Client: Which surface of the target, the dTTP/UTP pyrophosphatase from Eubacteriales, does this antibody Fv cover?

Target: MKIYLASASPRRREILNLAGIRHSVVLPSVSEDLEDGVKPCNAVVMLSERKAEAAFALIDERDDDFAVIAADTVVALGDKIFGKPRNGKDAFEILRQLSGARHEVFTGVTIASPGKRISFFEQSYVYFNELSDEEIEAYISSGEPMDKAGAYGIQGRGCVFVKRIEGDFFNIMGLPVAKVYDVLKSEFSYKPAL

Starting design: VH: EVQLVESGGGLVQPGGSLRLSCAASGFTFSGYRLHWVRQAPGKGLEWVAEFLPRYKKAYYADSVKGRFTISADTSKNTAYLQMNSLRAEDTAVYYCAREEVEFILSETIGRIDYWGQGTLVTVSS VL: DIQMTQSPSSLSASVGDRVTITCRASQSIDNELAWYQQKPGKAPKLLIYSASKLQSGVPSRFSGSRSGTDFTLTISSLQPEDFATYYCQQIKSDPDTFGQGTKVEIK

Predicted complex (target, then binder):
């Protein structure tokens, strides 16, 4: 079975590699527009479904023995949802709001093959330390926050901001791989390659 | 009604100092970003500085960095632009403006939706 | 710094004409572009934000669009009150640079 990852995220590729799940990357282009008031848990599922569907249009396989994995991740603090920062000023403001607070990370996943589609989401909590302006500015100058929802990465220099978590570390990083693996085995007859 | 009112402009000699005020009404300015934008006579708009009042964080154009300083008094809902070592090229109408920033699902949206009337600064011998 | 090249620098048009103003960014700014109208002796007024979203209270004859790094402000049917100077502004990267402006004159 060929596995396609419909994501540009280096983090999701890294997670699949760590789990020993061989894959090829396909990069669909999709609208991320959603209706006002959509809950984060529903939003990440809907966006992952769009990515999976668009990836199907790009895959030219002659047999049906393949699956697509698509995912979407958001960071939420109360009613606010933090995407990727536009610039350093946004990154600063996002990190100041996360400072000393608990926020949620949602990752939606869609796994699809011809004739079969399974979607789900995972939720985890992240607790931040109190952050100084100097720490935030240094982190922003590294460039690390700019391609990440919530303006930070738990797996990089941003790890020092995280006081503790409740949930799945890999979900926070960008892909709840234990659940992905279970679904691949149980619903798609995936056989681990060792 | 949302309003921004600049004051403190006037005539000053090169090397002198001025302090501009931007008084906000109809909203609490600490929930928004504030901008200073200037316009030399007969010229276009030039961004000068941005301020995040809640966090007391300021950003400056290179042309004014080290000479201009933003501060604020949240109890008066007022921001200030301290202008030191003024030069002839600093002659302009100075506007303050409000930016609303929304953090929504797919993107951050920013818009500079309200501007003051401006205050004229003339730097001349 | 991101340069915003606005064209034309001026134009003359009649009431009822379709007017198009273009702004080109020197690098990608995604949708982080705004359009402003400024009348003589007045402060700028926001027309369009996020490249294509119409600000509340702005007439529907104004619209914005994007193609790559090229951004367009369109006035579908020019009115006498639309005589003004128009500016684009990028807010993607510091400094938040403006285009040099386009003066629209009524013929």
């Amino acid at each position: 079975m060929k596995i396609y990852l419909a994501s540009a995220s280096p983090r999701r590729r890294e997670i699949l590699n760590l789990a020993g799940i061989r894959h090829s990357v396909v990069l669909p282009s999709v609208s991320e527009d959603l209706e006002d008031g959509v809950k984060p848990c529903n939003a990440v599922v809907m966006l992952s479904e769009r990515k999976a569907e668009a990836a199907f249009a790009l895959i030219d396989e002659r047999d049906d023995d393949f699956a697509v994995i698509a995912a979407d991740t958001v960071v939420a603090l109360g009613d606010k949802i933090f995407g990727k920062p536009r610039n350093g000023k946004d990154a600063f403001e996002i990190l100041r709001q996360l400072s000393g607070a608990r926020h949620e990370v949602f990752t939606g996943v869609t796994i699809a093959s011809p004739g079969k589609r399974i979607s789900f989401f995972e939720q985890s909590y992240v607790y931040f330390n109190e952050l100084s302006d100097e720490e935030i500015e240094a982190y922003i100058s590294s460039g690390e926050p700019m391609d990440k929802a919530g303006a930070y990465g738990i797996q990089g220099r941003g790890c020092v901001f995280v006081k503790r978590i409740e949930g799945d570390f890999f979900n926070i990083m960008g892909l709840p791989v234990a659940k992905v693996y279970d679904v691949l085995k149980s619903e798609f007859s995936y056989k681990p390659a060792l | 009604e949302v309003q921004l009112v600049e004051s403190g402009g006037g005539l000053v000699q090169p090397g002198g100092s001025l302090r501009l005020s931007c008084a906000a009404s109809g909203f609490t300015f600490s929930g928004y970003r504030l901008h200073w934008v200037r316009q030399a006579p007969g010229k276009g708009l030039e961004w000068v500085a941005e301020f995040l009042p809640r966090y007391k964080k300021a950003y400056y154009a290179d042309s004014v960095k080290g000479r201009f300083t933003i501060s604020a008094d949240t109890s008066k809902n007022t921001a200030y632009l301290q202008m030191n070592s003024l030069r002839a090229e600093d002659t302009a109408v100075y506007y303050c403006a409000r930016e609303e920033v929304e953090f929504i699902l797919s993107e951050t949206i920013g818009r500079i939706d309200y501007w003051g009337q401006g205050t004229l600064v003339t730097v001349s011998s | 710094d991101i340069q915003m090249t606005q064209s034309p620098s001026s134009l003359s048009a009649s009431v009822g004409d379709r007017v198009t103003i273009t702004c080109r960014a020197s690098q990608s700014i995604d949708n982080e572009l705004a359009w402003y109208q400024q009348k003589p002796g007045k402060a700028p007024k926001l027309l369009i934000y996020s490249a294509s979203k119409l600000q509340s209270g702005v007439p529907s004859r104004f619209s914005g669009s994007r193609s790559g790094t090229d951004f367009t402000l369109t006035i579908s049917s020019l009115q006498p009150e639309d005589f003004a100077t128009y500016y684009c502004q990028q807010i993607k990267s510091d400094p938040d640079t403006f285009g040099q402006g386009t003066k629209v004159e009524i013929k």

Consultant: Mainly a loop carrying R86 and the following helix, with K89, D90 and E93. The binder's CDR-H3 also reaches nonpolar L34, A43, I81 and F82. Binder residues are marked VH or VL and numbered sequentially along each chain; unmarked residues are the target's. All structures and binding effects here are computed predictions, not measurements.

Client: What do VH E50D and VH G110S do?

Consultant: They are predicted to be deleterious. VH E50, in CDR-H2, forms a salt bridge with K89, while VH G110, in CDR-H3, only grazes R86. A shorter acid may fall short of the lysine, but this design has no reliable pose to check.

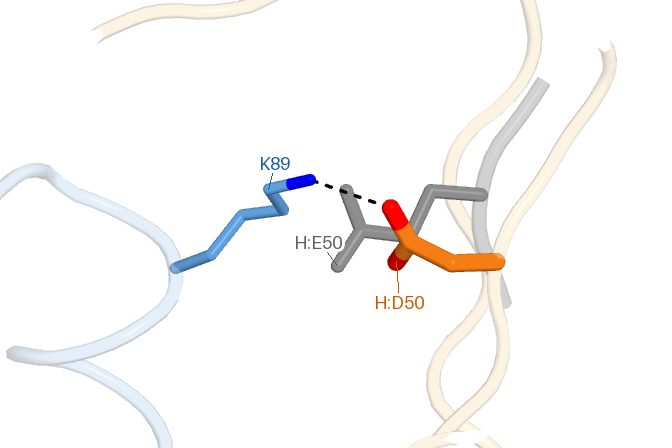
VH E50D near K89, with the old side chain gray, the new one orange and target residues blue, as in every close-up. In every panel, a dashed line is a polar contact in that particular model; the text follows the consensus of the predictions, so the two can differ.

Client: What about VH L105P, VH E107R and VL D96Y?

Consultant: These are expected to enhance affinity, and all are carried forward. VH P105 still rests against L34 and I81, and may stiffen CDR-H3. VH R107 brushes G83 and K84, where the glutamate had no steady contact. VL Y96, in CDR-L3, trades a salt bridge to K89 for light contact.

VH F103 loses its backbone hydrogen bond to I81, and VL E32 its salt bridge to R86, but VH I104 and VH T108 gain backbone bonds to G83 and K84. Better pairing with the target's backbone may explain the gain, though no single mutation can be credited.

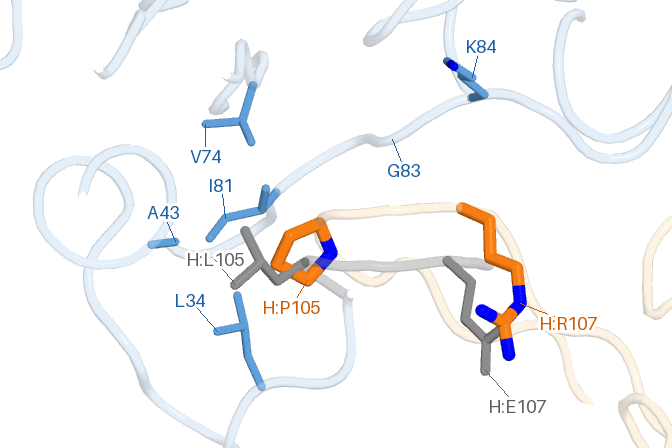
VH L105P and VH E107R with L34, I81, G83 and K84.

Client: And VH V101F with VH R107K?

Consultant: The modelled interaction gets much weaker. VH F101 leans on E93, whereas the valine skimmed R86 and D90, and VH K107 brushes the same residues as the arginine. The bond from VH I104 to G83 disappears, so the bulky ring may displace CDR-H3.

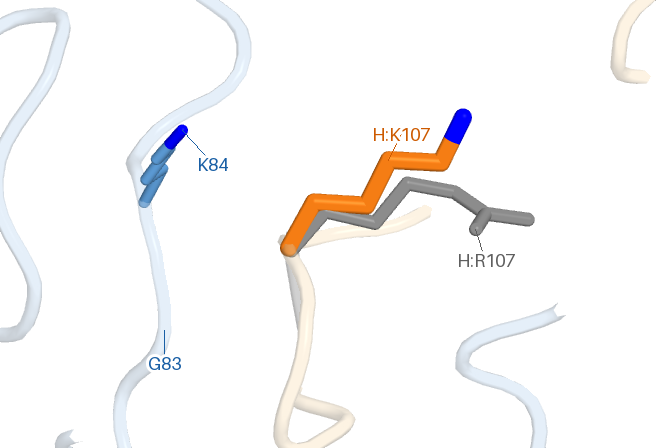
VH R107K beside G83 and K84.

Client: How do VH S106V and VH R107H fare?

Consultant: The calculation disfavors them. VH V106 keeps the serine's contact with E32 and backbone bond to K84, and VH H107 still grazes G83 and K84. VH R33 loses some contact with D90, but the contacts hardly explain the result.

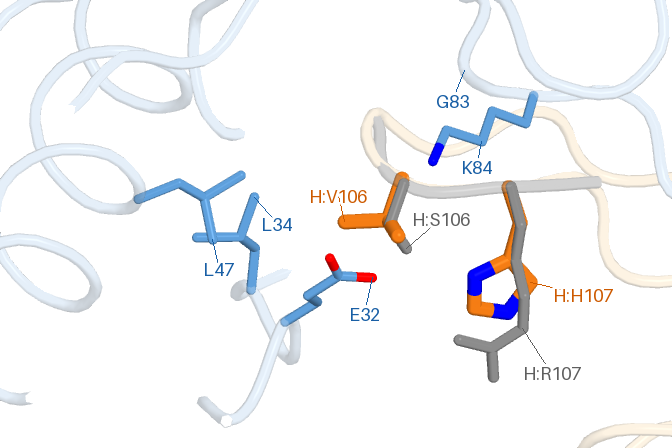
VH S106V and VH R107H with E32, G83 and K84.

Client: What happens with VH R33H, VH L52I and VL Y96W?

Consultant: That design is predicted to bind far worse. In CDR-H1, the histidine replaces salt bridges to D90 and E93 with a hydrogen bond to E93. VH I52 loses the leucine's contact with K89, and VL W96 only skims R86 and K89. A looser fit around K89 is one possible cause.

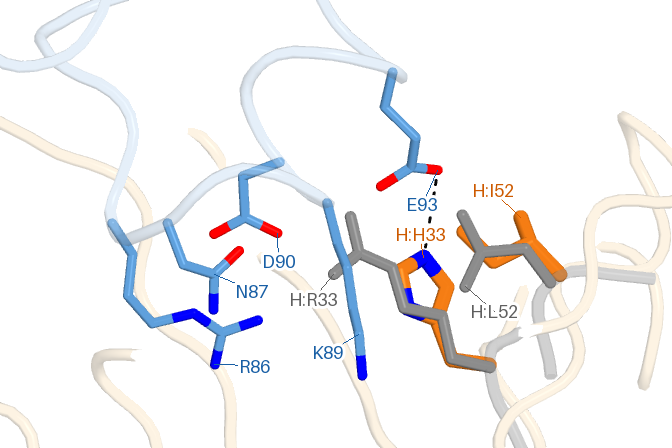
VH R33H and VH L52I near K89, D90 and E93.

Client: What about VH F103Y with VL E32D?

Consultant: The pair is predicted to be beneficial and joins the best design so far. VH Y103 keeps its ring against F82 and I94 and adds a hydrogen bond to Q97, which plausibly helps because the new hydroxyl has a polar partner. VL D32, in CDR-L1, lies against R86 as the glutamate did. The gain comes despite VH I104 losing its bond to G83, and could arise from either mutation.

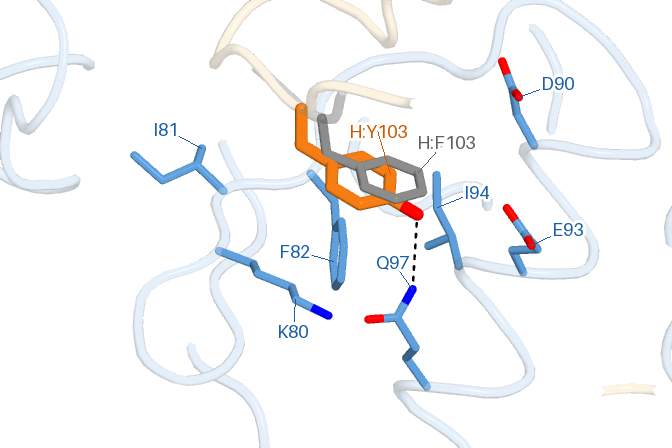
VH F103Y with F82, I94 and Q97.

Client: And VH K57R with VL I91L?

Consultant: They are predicted to be neutral and are not kept. VH R57, in CDR-H2, preserves the lysine's contact with F92 and salt bridge to E137. VL L91 bonds to R86 through its backbone, as the isoleucine does. Both swaps conserve the chemistry, which probably explains the tie.

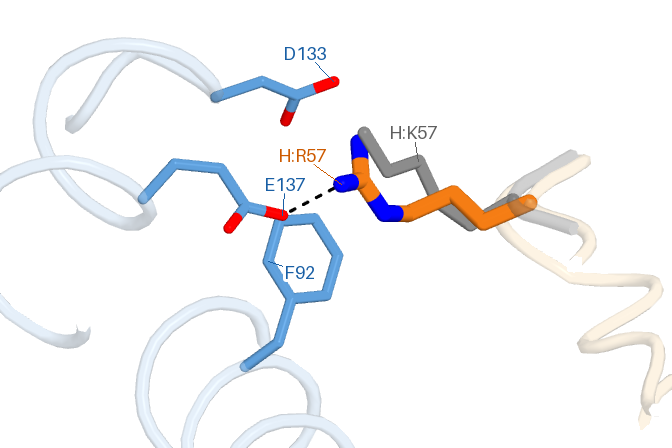
VH K57R near F92 and E137.

Client: What comes of VH R107Q and VH T108L?

Consultant: They are expected to reduce affinity sharply. VH Q107 grazes only G83. VH L108 still meets D90 and reaches I94, but loses the threonine's backbone bond to K84, while VH Y103 loses contact with I94. The larger leucine may crowd the tyrosine out.

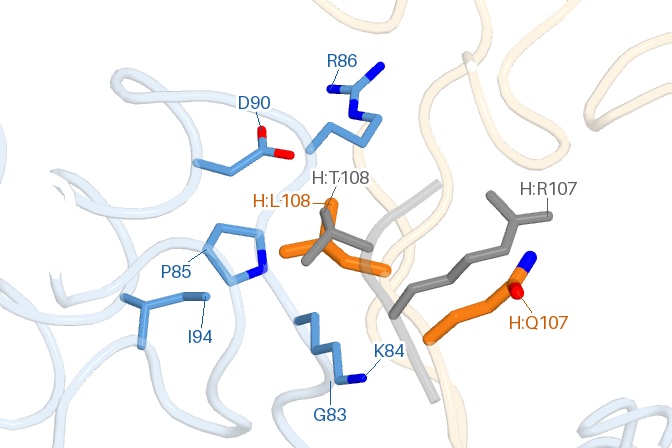
VH R107Q and VH T108L with G83, K84, D90 and I94.

Client: How about VH E99W and VL D94Q?

Consultant: The calculation strongly disfavors them. In the best design so far, VH E99 forms a salt bridge with R86, and VL D94 with K89. Removing both charges probably costs these anchors, though the variant's placement is too uncertain to read contacts from.

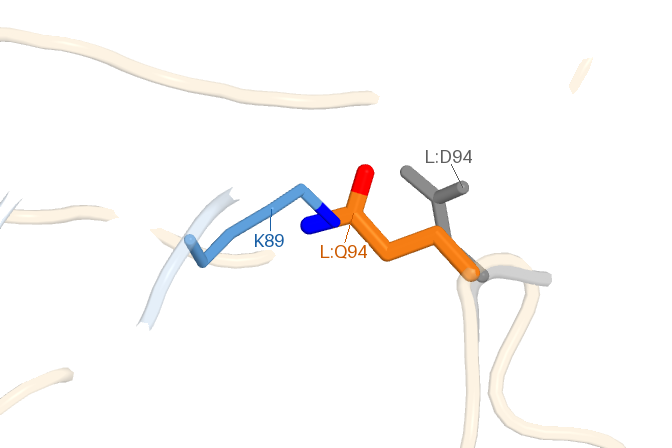
VL D94Q near K89, with the variant laid onto the earlier design's pose.

Client: What do VL D32Y and VL I91V do?

Consultant: The modelled interaction gets weaker. The binder sits differently, with VL Y32 against M46 instead of R86, and VL V91 lacking the isoleucine's backbone bond to R86. The tyrosine may suit that arginine less than an acid does.

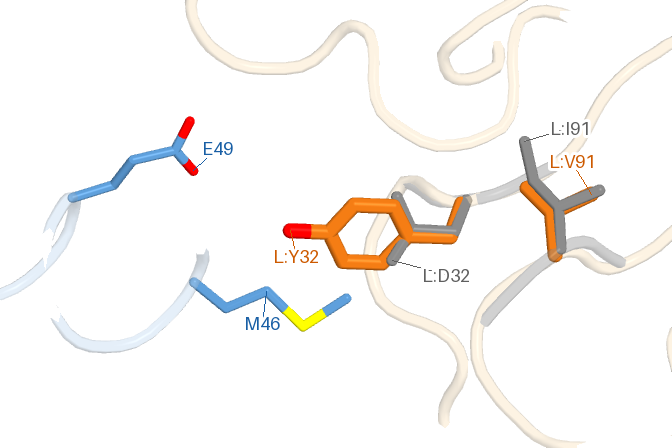
VL D32Y and VL I91V with M46 and E49, the old binder laid onto the new pose.

Client: What about VH R33H with VH I104T?

Consultant: This design is predicted to bind better and becomes the best design so far. VH H33 gives up the salt bridges to D90 and E93, but nestles against E93 with a hydrogen bond and removes a positive charge near R86, perhaps easing repulsion. VH T104 restores the backbone bond to G83, which the isoleucine only grazed. Since VH R33H also appears in an earlier, disfavored design, its companion mutations seem to matter, and its own effect is unresolved.

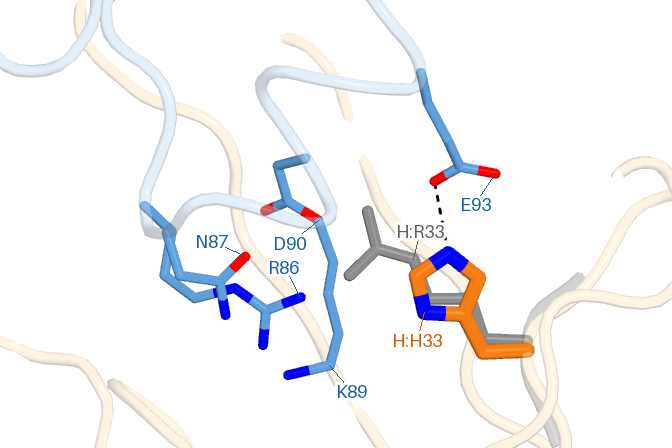
VH R33H with R86, K89, D90 and E93.

Client: And VH G110Y with VL D32S?

Consultant: They are predicted to be strongly deleterious. VH Y110 presses against R86 and hydrogen-bonds to D90, while VL S32 keeps only a light touch on R86. VH T104 and VH S106 lose their backbone bonds to G83 and K84, and VH Y103 leaves I94. A ring in place of glycine may pry CDR-H3 away despite its new contacts.

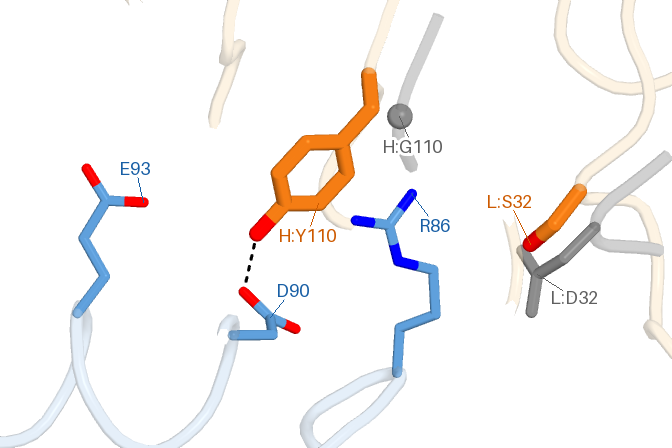
VH G110Y and VL D32S with R86 and D90.

Client: How do VH E50P, VH S106D and VL I91F fare?

Consultant: They are expected to reduce affinity. VH P50 touches K89 but cannot form the salt bridge, and VH D106 keeps its backbone bond while placing a negative charge near E32. VL F91 adds contact with R86, apparently too little to offset those electrostatic costs.

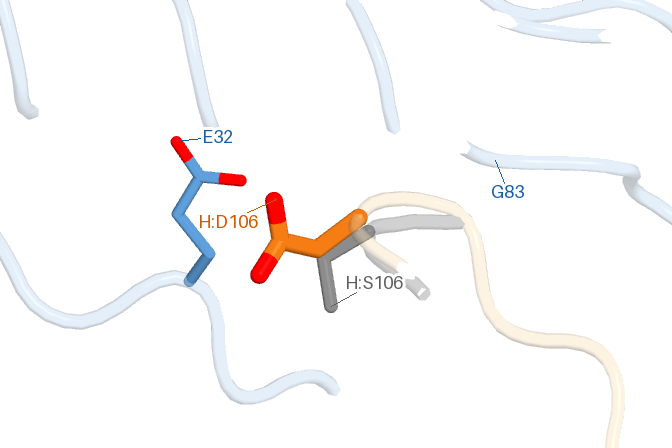
VH S106D near E32 and G83.

Client: What about VH H33F and VL D32L?

Consultant: That design is predicted to bind much worse. Both residues still touch their partners, E93 and R86 respectively, but VH F33 cannot hydrogen-bond to E93, and VL K92 loses its bond to the R86 backbone. Nonpolar side chains seem poorly matched to these charged neighbors.

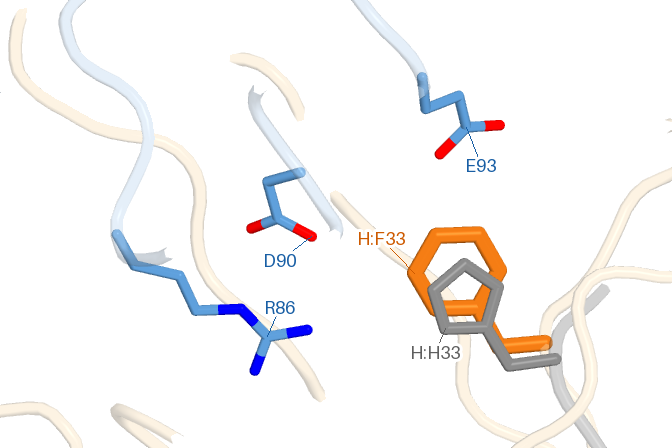
VH H33F with R86, D90 and E93.

Client: And VH Y103N, VH S106L and VH R107F?

Consultant: These are heavily disfavored by the calculation. They remove the ring that meets F82 and I94 and bonds to Q97, add bulk beside E32, and replace the arginine that skims G83 through R86. Losing the ring could matter, but without a dependable pose that is a guess.

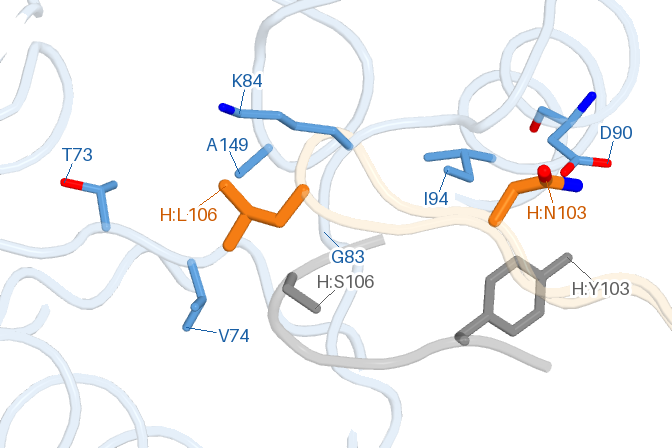
VH Y103N and VH S106L near G83, K84 and I94, with the variant laid onto the earlier design's pose.

Client: What happens with VH T104I, VH R107Y and VL I91R?

Consultant: The modelled interaction becomes far weaker. VH I104 loses the backbone bond to G83, and VH T108 its hydrogen bonds to D90 and the R86 backbone, although VH Y107 finds one with D33. VL R91 keeps its backbone bond but brings a positive charge close to R86, so repulsion may add to the losses.

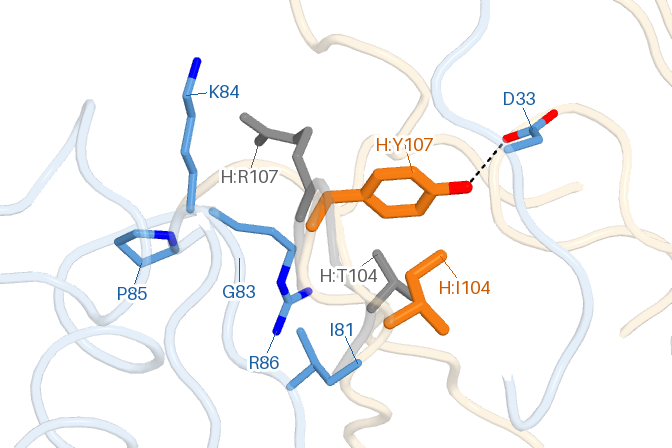
VH T104I and VH R107Y with D33, G83 and R86.

Client: What about VH R107E with VL Y96E?

Consultant: A large drop in affinity is expected. The mutations remove the arginine lying along G83 to R86 and the tyrosine that now hydrogen-bonds to K89. Acids might seem suited to this basic stretch, but no trustworthy pose emerges, so the cause is unclear.

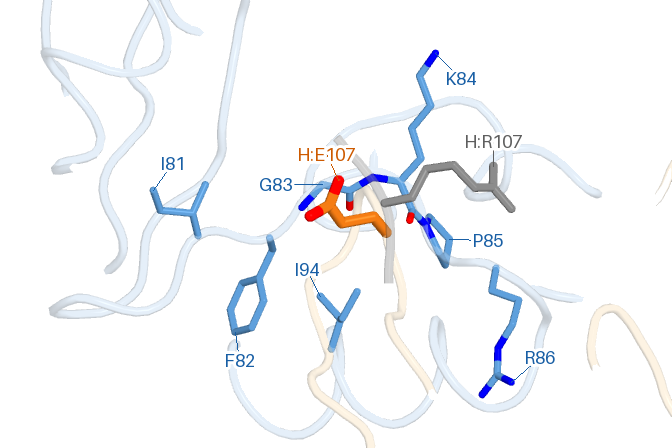
VH R107E near G83, K84 and R86, with the variant laid onto the earlier design's pose.

Client: Which design is best overall?

Consultant: The one combining VH R33H, VH F103Y, VH I104T, VH L105P, VH E107R, VL E32D and VL D96Y. It is predicted to bind far better than the start, with a confidently modelled interface.

Final design: VH: EVQLVESGGGLVQPGGSLRLSCAASGFTFSGYHLHWVRQAPGKGLEWVAEFLPRYKKAYYADSVKGRFTISADTSKNTAYLQMNSLRAEDTAVYYCAREEVEYTPSRTIGRIDYWGQGTLVTVSS VL: DIQMTQSPSSLSASVGDRVTITCRASQSIDNDLAWYQQKPGKAPKLLIYSASKLQSGVPSRFSGSRSGTDFTLTISSLQPEDFATYYCQQIKSDPYTFGQGTKVEIK

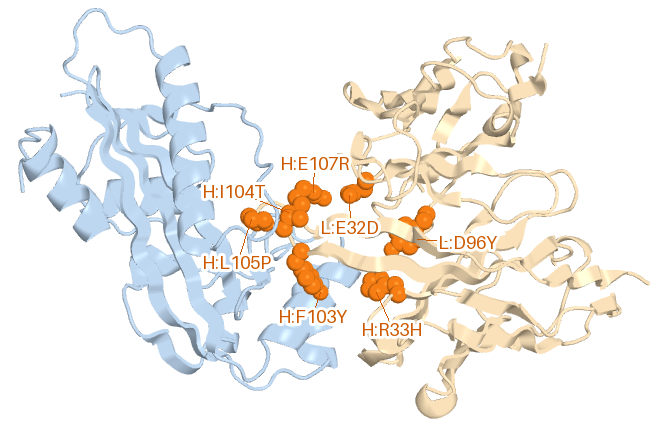
The whole final complex, with the target pale blue, the binder pale orange and side chains that differ from the start as orange spheres.

Client: So what does this target want from a binder?

Consultant: The predictions favor acids around its basic residues: VH E99 and VL D32 at R86, and VH E50 and VL D94 at K89, joined by a hydrogen bond from VL Y96. They favor a polar ring at VH H33 against E93, with VH Y55 covering F92, E93 and R96, and a positive charge at VH position 57 for E137.

In CDR-H3, they favor VH Y103 against F82, I94 and Q97, and compact, nonpolar VH P105 against L34, A43 and I81. Small polar residues at VH positions 104, 106 and 108 accompany backbone pairing with G83 and K84. Every design replacing VH R107 is disfavored, although its light contacts do not explain why.

The predictions argue against extra bulk at VH positions 101, 108 and 110, like charges near E32 or R86, and nonpolar replacements for the partners of R86, K89 and E93. Because every mutation comes with others, these preferences are inferences from combinations.